# Nanobody design against an amino acid racemase

The target is an amino acid racemase from Lactobacillales.

Target sequence: MEEMFTILGGMGTAATETFVHLIDELTPAKKDQDYLNYVVFNHAEIPDRTAYILDNSQENPLPVMLKDIRQMNLLAPKFMVMTCNTAHYFYDELQAAADFDIIHMPRETVKHMQQTIPGLKKIGVLSTTGTRQAGIYQKAIAAFGLESVVPDQTLQDATMSLIYDDIKATGTFSHDKYQKIVDTMLNDYDCDAVILGCTELSVAQSEFPLYPDKVIDPMTVVGQNIVDGLYNK

Starting nanobody, numbered sequentially along its chain: QGQLVESGGGLVQPGGSLRLSCADAGDMFYKSYLAWYRQAPGKERELVARITSRGKTAYADFVKGRFTISRDNAKSTLYLQMNSLKPEDTAMYYCARFLGSGPVGAYWGQGTRVTVSA

Folding the sequences together gives this model.
């Protein structure tokens, strides 16, 4: 089984299920044997990443995640992917402990954008306030010599309302509200492209797909790369 | 990846109807999310309607029940039935095919022109 990979999930469980479903949807399968081989470790008890990042007196997720890495070394996967953007705060420590490549979803997303969007200079990031404060995408964007832009308070409040008050609370959202948030990033902030830095925004884009060459979903980027075999050695 | 070919555009009077078609030769059509976009002169390309692989539809608010998106997986063809056309519907209409929860790497057709004028 030369092409088995692992998914470290549980951060949260719903996001992990979404990613697994996405991998299966992206796979051009006509029979069961055409699907990819993978192991999902849904480790729901990993301490909250944002809570620790914002207040180091909270339970540290890193020792728990390092134990998971050591166990996965025994499985010898081709690579591992984490279904949590915030978990990439610990990427360097985790990769140092791993005998396999850990996919850096934020960096892979920005790499894809640089390769596919001509003249890319300024990238807008939409996310929860917590993910934004952890600097996950800002650091990845800077590593490619590009400029990141985050919403001002008014636009961040609108983004949080779309995520929590609409999508999380009701399962629905106003298409105009979503469009206005994205348009503000593209037009008023003059971003060349926008990254959807949370799963609820990915749901909005799936339901009402705006500007498909400029609105980027990190899970879809990495999922397609996995299906295309880009991470197999 | 398949080639997307739009057809069915033309000149029509206000209140008229057109049916747009988009043929896709790719073997991933049945799993794909499909959409119609339009671009009027001087404007950005905007979503008109989207249909999932399982047939769930969504429409831009400006459609207001006038357009119907549909798909025929056996013919690998996407349709847009446009009724009660208005001058502001004048645009180049494009079909798009994409996979997954987002439109990363969407494949576009060349477009078909719709002109609504007296």
């Amino acid at each position: 089984m030369e092409e088995m990979f692992t998914i470290l999930g549980g951060m949260g469980t719903a996001a992990t299920e979404t990613f697994v479903h996405l991998i299966d949807e992206l796979t051009p399968a006509k029979k069961d044997q055409d699907y990819l081989n993978y192991v999902v470790f849904n480790h729901a008890e990993i301490p909250d990443r944002t809570a620790y990042i914002l207040d180091n007196s909270q339970e540290n997720p890193l020792p728990v995640m390092l134990k998971d890495i050591r166990q996965m070394n025994l499985l010898a996967p081709k690579f591992m992917v984490m279904t949590c953007n915030t978990a990439h705060y610990f990427y360097d420590e985790l990769q140092a402990a791993a005998d396999f490549d850990i996919i850096h979803m934020p960096r892979e997303t920005v790499k894809h954008m640089q390769q596919t969007i001509p003249g890319l200079k300024k990238i807008g990031v939409l996310s929860t306030t917590g993910t934004r404060q952890a600097g996950i995408y800002q650091k990845a964007i800077a590593a490619f010599g590009l400029e990141s832009v985050v919403p001002d308070q008014t636009l961040q409040d609108a983004t949080m309302s779309l995520i929590y008050d609409d999508i999380k609370a009701t399962g629905t959202f106003s298409h105009d509200k979503y469009q206005k948030i994205v348009d503000t990033m593209l037009n008023d902030y003059d971003c060349d492209a926008v990254i959807l830095g949370c799963t609820e925004l990915s749901v909005a884009q799936s339901e009402f797909p705006l500007y498909p060459d400029k609105v980027i979903d990190p899970m879809t980027v990495v999922g397609q790369n996995i299906v295309d075999g880009l991470y197999n050695k | 990846q398949g080639q997307l070919v739009e057809s069915g555009g033309g000149l029509v009077q206000p209140g008229g109807s057109l049916r747009l078609s988009c043929a896709d030769a790719g073997d991933m059509f049945y799993k794909s999310y499909l959409a119609w976009y339009r671009q009027a002169p001087g404007k950005e390309r905007e979503l008109v309607a989207r249909i999932t692989s399982r047939g769930k539809t969504a429409y831009a608010d400006f459609v207001k029940g006038r357009f119907t998106i549909s798909r025929d997986n056996a013919k690998s063809t996407l349709y847009l039935q446009m009724n009660s056309l208005k001058p502001e519907d004048t645009a180049m209409y494009y079909c798009a095919r994409f996979l997954g929860s987002g439109p990363v790497g969407a494949y576009w057709g060349q477009g078909t022109r719709v002109t609504v004028s007296a």

Every structure here is computed rather than measured, as is every gain, loss or lack of change in binding.

## 1. Gly100 to Phe and Val104 to Tyr

These CDR3 replacements are predicted to weaken binding greatly. In the starting nanobody, Gly100 only grazes target Leu22 and Leu26, while Val104 rests against target His112, Thr220 and Val221. The variant has no reliable bound arrangement. Aromatic rings may crowd the loop, though neither replacement can be blamed individually. The starting design remains the baseline.

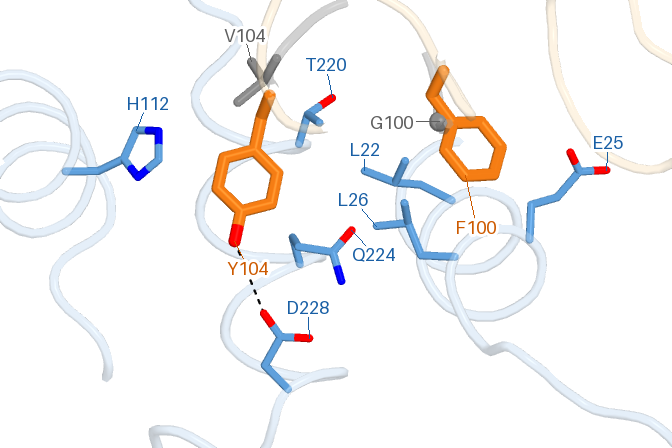
Gly100 to Phe and Val104 to Tyr near target Leu22, Leu26, His112 and Thr220, with old side chains gray, new ones orange and target residues blue. Only one of the repeated predictions is pictured each time, with dashes for its possible hydrogen bonds; some don't hold up in repeat predictions, and the text doesn't count them.

## 2. Thr52 to Ser

Weaker binding is predicted for this CDR2 replacement, which is not kept. Thr52 makes no consistent target contact, yet removing its methyl group leaves the nanobody's placement uncertain. The contacts do not explain why.

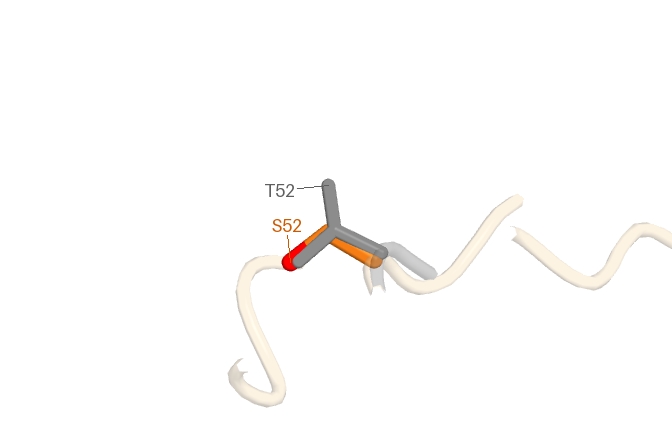
Thr52 to Ser, with no target residue close enough to draw.

## 3. Tyr30 to Ser

This CDR1 replacement is predicted to strengthen binding greatly, and the variant becomes the baseline. Tyr30 hydrogen-bonds to the backbone of target Ala29, whereas serine has no lasting partner.

Elsewhere, nanobody Tyr33 gains packing and a hydrogen bond with target Glu25, and nanobody Glu44 trades its salt bridge with target Lys214 for a hydrogen bond to Asn187. Nanobody Met28 leaves target Pro28, and the side chain of nanobody Ser101 loses its hydrogen bond to target Thr220. Removing the ring may let the nanobody settle into a better overall position.

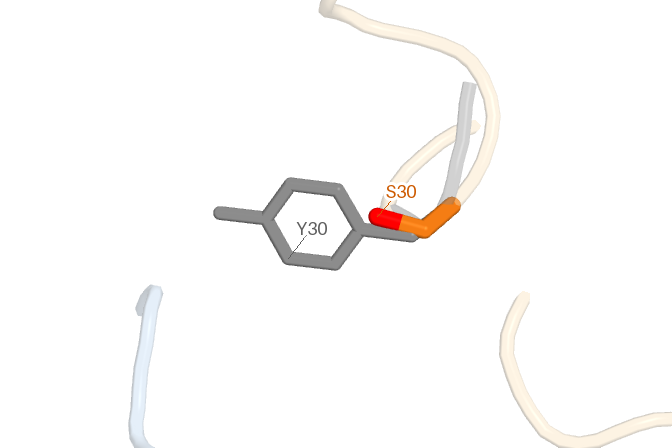
Tyr30 to Ser, with the old nanobody laid onto the new pose and no target residue near enough to draw.

## 4. Arg50 to Tyr and Val104 to Asn

Predicted binding weakens sharply, so the baseline stands. Arg50 in CDR2 forms a salt bridge with target Glu207, hydrogen-bonds to the target's Ser206 backbone and lies against its Pro209. Nanobody Val104 contacts target Thr220, Val221 and Gln224. The variant cannot be placed reliably. Losing the positive charge, making a nonpolar contact polar, or both could be responsible.

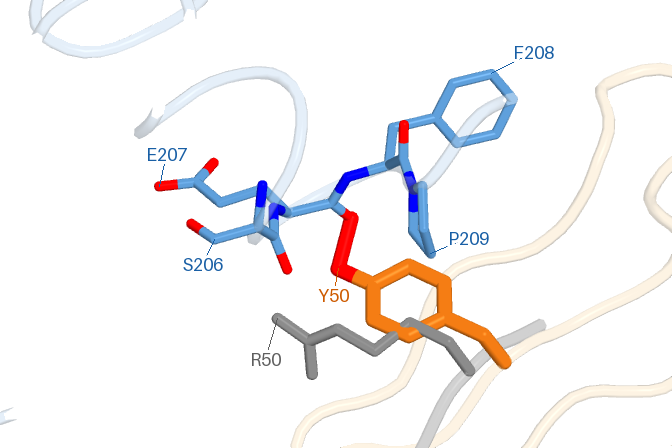
Arg50 to Tyr beside target Ser206, Glu207, Phe208 and Pro209.

## 5. Thr57 to Ile

Isoleucine at this CDR2 position is predicted to weaken binding greatly and is discarded. Thr57 has no persistent target partner, so direct contacts cannot account for the variant's lack of a well-defined complex.

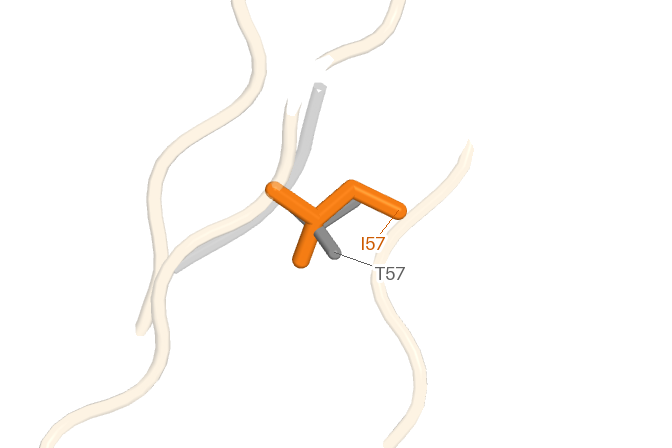
Thr57 to Ile, laid onto the baseline pose, with no target residue within drawing distance.

## 6. Arg54 to Gln

The prediction is much weaker binding, and the baseline keeps its arginine. Arg54 in CDR2 lies against target His21 and Glu25; with glutamine, no dependable placement emerges. A long, positive side chain may suit this acidic stretch of helix better than a shorter, neutral one.

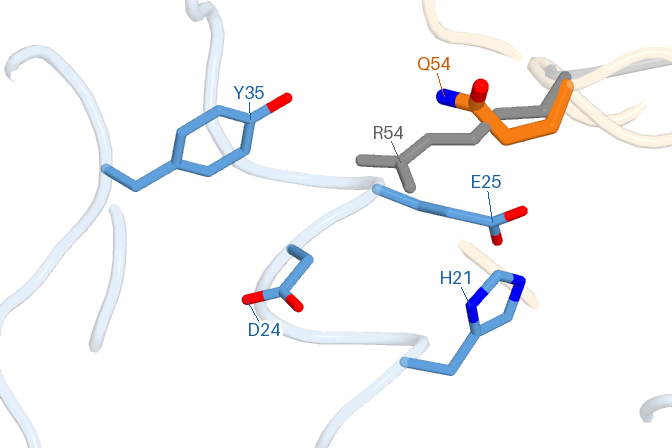
Arg54 to Gln, laid onto the baseline pose near target His21, Asp24, Glu25 and Tyr35.

## 7. Phe98 to Trp and Pro103 to Arg

Together, these CDR3 replacements are predicted to weaken binding severely, and neither is retained. Nanobody Phe98 covers target Pro209 and Pro212, a favorable pairing of aromatic and proline rings. Nanobody Pro103 sits against target Asp213 and Ile216. The variant's position is unresolved, perhaps because one or both larger side chains no longer fit.

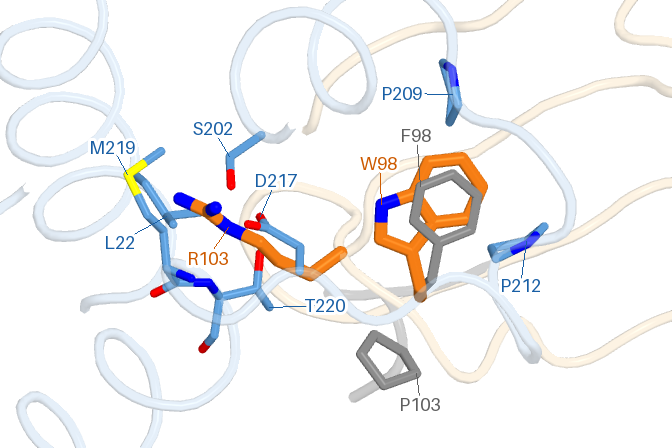
Phe98 to Trp and Pro103 to Arg, laid onto the baseline pose near target Pro209, Pro212, Asp217 and Thr220.

## 8. Pro103 to Lys

Lysine is predicted to weaken binding greatly, so proline stays. A positive charge might seem suited to target Asp213, which the proline touches, but the variant yields no reliable complex. The cost of accommodating a long side chain may outweigh any attraction.

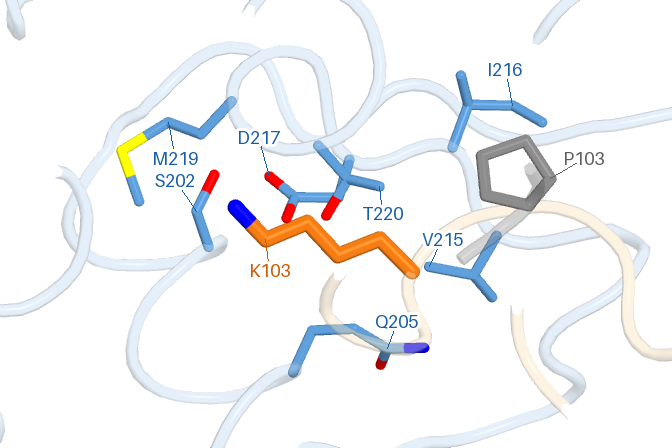
Pro103 to Lys, laid onto the baseline pose near target Val215, Ile216 and Asp217.

## 9. Pro103 to Leu

Predicted binding is far weaker with leucine, leaving the baseline unchanged. Although leucine preserves the nonpolar character that suits target Ile216, the bound arrangement is again uncertain. Taken with lysine, this suggests a problem of size or shape rather than charge alone.

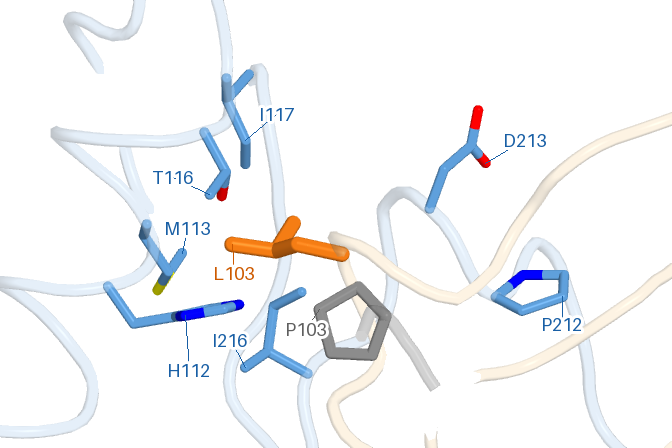
Pro103 to Leu near target His112, Pro212, Asp213 and Ile216.

## 10. Arg54 to Gly and Val104 to Gly

This pair is predicted to weaken binding greatly and is dropped. Neither glycine holds a target contact, so position 54 gives up target His21 and Glu25, and position 104 gives up target Thr220, Val221 and Gln224.

Hydrogen bonds from other nanobody residues to target Glu25, Gln179 and Asn187 also vanish. Nanobody Met28 and Glu44 regain their starting partners, apparently without compensating. Lost packing is a plausible cause, but its division between the two sites is unknown.

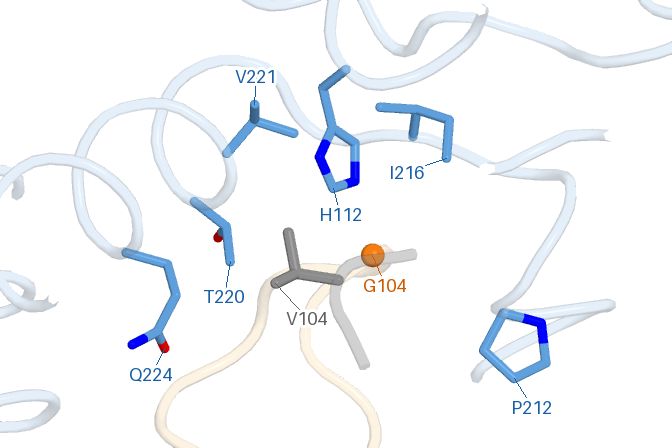
Val104 to Gly near target His112, Thr220, Val221 and Gln224.

## 11. Gly102 to Asn and Pro103 to His

A large weakening of binding is predicted, and the baseline holds. Nanobody Gly102 forms a backbone-to-backbone hydrogen bond with target Asp217, next to where Pro103 meets target Ile216. The variant has no trustworthy placement. Such a close backbone approach may leave little room for added bulk, though the two replacements' effects are not separated.

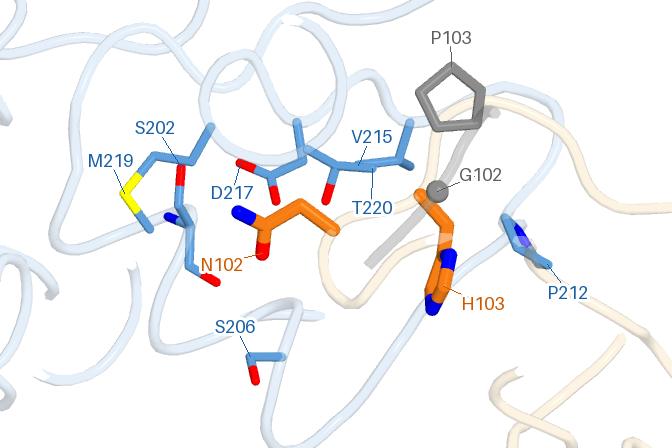
Gly102 to Asn and Pro103 to His, laid onto the baseline pose near target Pro212, Val215 and Asp217.

## 12. Tyr33 to Asn and Ser101 to Ala

Binding is predicted to strengthen greatly, and both replacements join Ser30 in the baseline. In CDR1, Tyr33 packs and hydrogen-bonds with target Glu25, which asparagine merely brushes. In CDR3, Ala101 lacks serine's hydrogen bond to target Asp217 but keeps the packing against target Gln205 and Asp217 and its own backbone hydrogen bond to target Thr220.

No new contact explains the gain, and neither replacement can take sole credit. One possibility is that the lost hydrogen bonds did not repay the cost of stripping water from their polar groups.

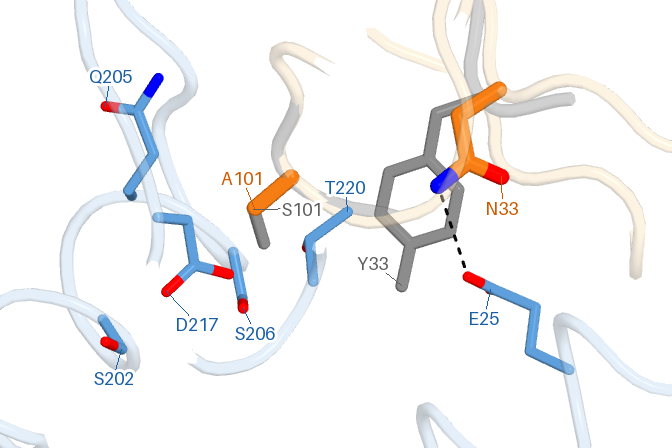
Tyr33 to Asn and Ser101 to Ala near target Glu25, Gln205, Asp217 and Thr220.

## 13. Phe98 to Ser and Ala101 to Trp

These replacements are predicted to weaken binding sharply and are not carried forward. Serine removes the ring covering target Pro209 and Pro212, while tryptophan adds bulk where alanine fits against target Gln205 and Asp217. Either a gap or a clash could explain why the variant cannot be positioned with confidence.

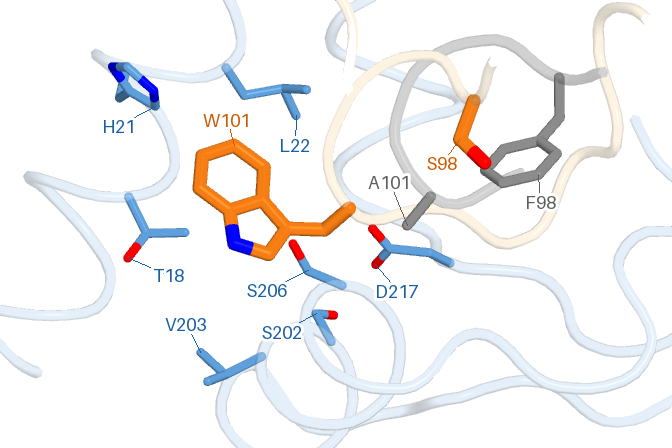
Phe98 to Ser and Ala101 to Trp, with target residues including Leu22, Ser202, Ser206 and Asp217.

## 14. Arg50 to Ile

Isoleucine is predicted to weaken binding, so arginine remains. Contact with target Pro209 survives, but the salt bridge to target Glu207 disappears, and nanobody Ala60 no longer rests on target Phe208. Nonpolar packing appears to supply only part of what arginine offers.

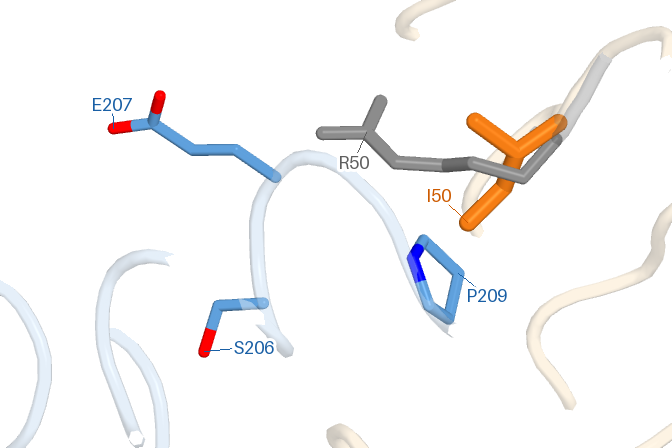
Arg50 to Ile beside target Ser206, Glu207 and Pro209.

## 15. Tyr59 to Leu

Predicted binding is essentially unchanged, and the baseline keeps tyrosine. Both side chains at this CDR2 position only skim target His175, consistent with a peripheral role.

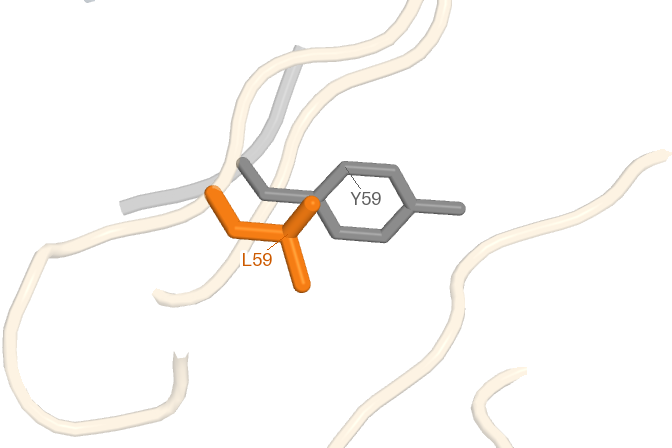
Tyr59 to Leu, with no target residue close enough to show.

## 16. Pro103 to Gly

Glycine is predicted to leave binding about the same and is not adopted. Proline's packing against target Asp213 and Ile216 gives way to hydrogen bonds from the glycine backbone to target His112 and the backbones of target Pro212 and Val215. Nanobody Lys31 gains contact with target Leu26, and nanobody Val104 with target His112, while nanobody Ala101 loses target Gln205.

The new contacts may offset the lost packing. Since glycine is tolerated where lysine and leucine are not, compactness seems to matter more than the proline ring itself.

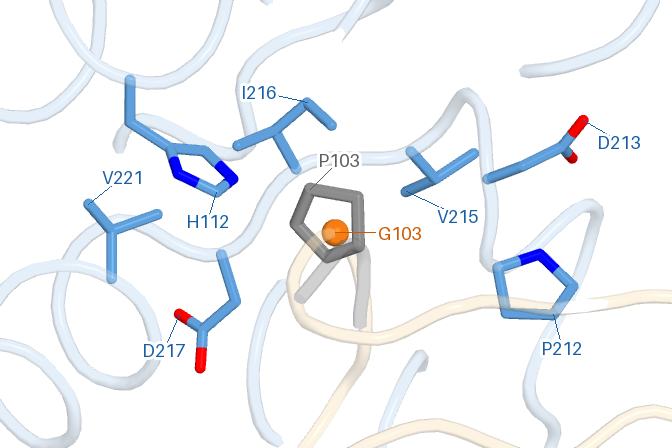
Pro103 to Gly near target His112, Pro212, Asp213, Val215 and Ile216.

## The resulting design

The best design overall is variant 12, which carries Tyr30 to Ser, Tyr33 to Asn and Ser101 to Ala. It is predicted to bind much more strongly than the starting nanobody, with a confidently modelled interface.

Final sequence: QGQLVESGGGLVQPGGSLRLSCADAGDMFSKSNLAWYRQAPGKERELVARITSRGKTAYADFVKGRFTISRDNAKSTLYLQMNSLKPEDTAMYYCARFLGAGPVGAYWGQGTRVTVSA

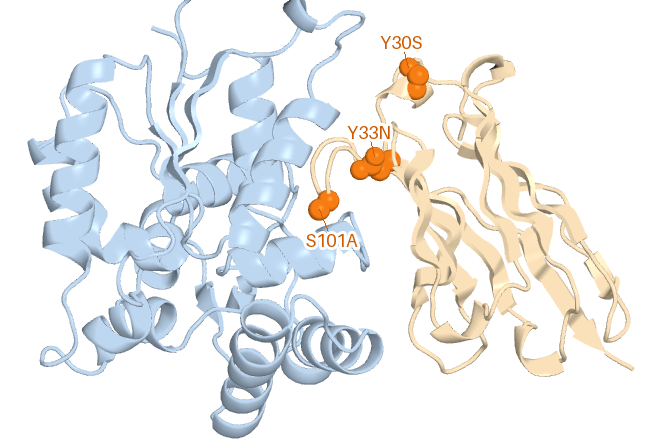
The final complex, with the target pale blue, the nanobody pale orange and side chains that differ from the start as orange spheres.

The predictions favor aromatic and nonpolar side chains over the target loop from Phe208 to Asp213, supplied by nanobody Phe98 and framework residues Tyr37, Leu47, Ala60 and Trp108. They also favor arginine at nanobody position 50, pairing with target Glu207, and at 54, which in the final design hydrogen-bonds to the target's Asp24 backbone.

In CDR3, they favor compact residues: Ala101 against target Gln205 and Asp217, Gly102, proline or glycine at 103, and Val104 against the target helix bearing Thr220, Val221 and Gln224. In CDR1, they prefer serine to tyrosine at 30, and asparagine at 33 when paired with Ala101. Evidence for nanobody positions 33, 98, 100 to 102 and 104 comes only from paired replacements.

The changes to avoid, by these predictions, are added bulk at nanobody positions 100 to 104, loss of Arg50 or Arg54, and the replacements Thr52 to Ser and Thr57 to Ile, even though neither threonine steadily touches the target.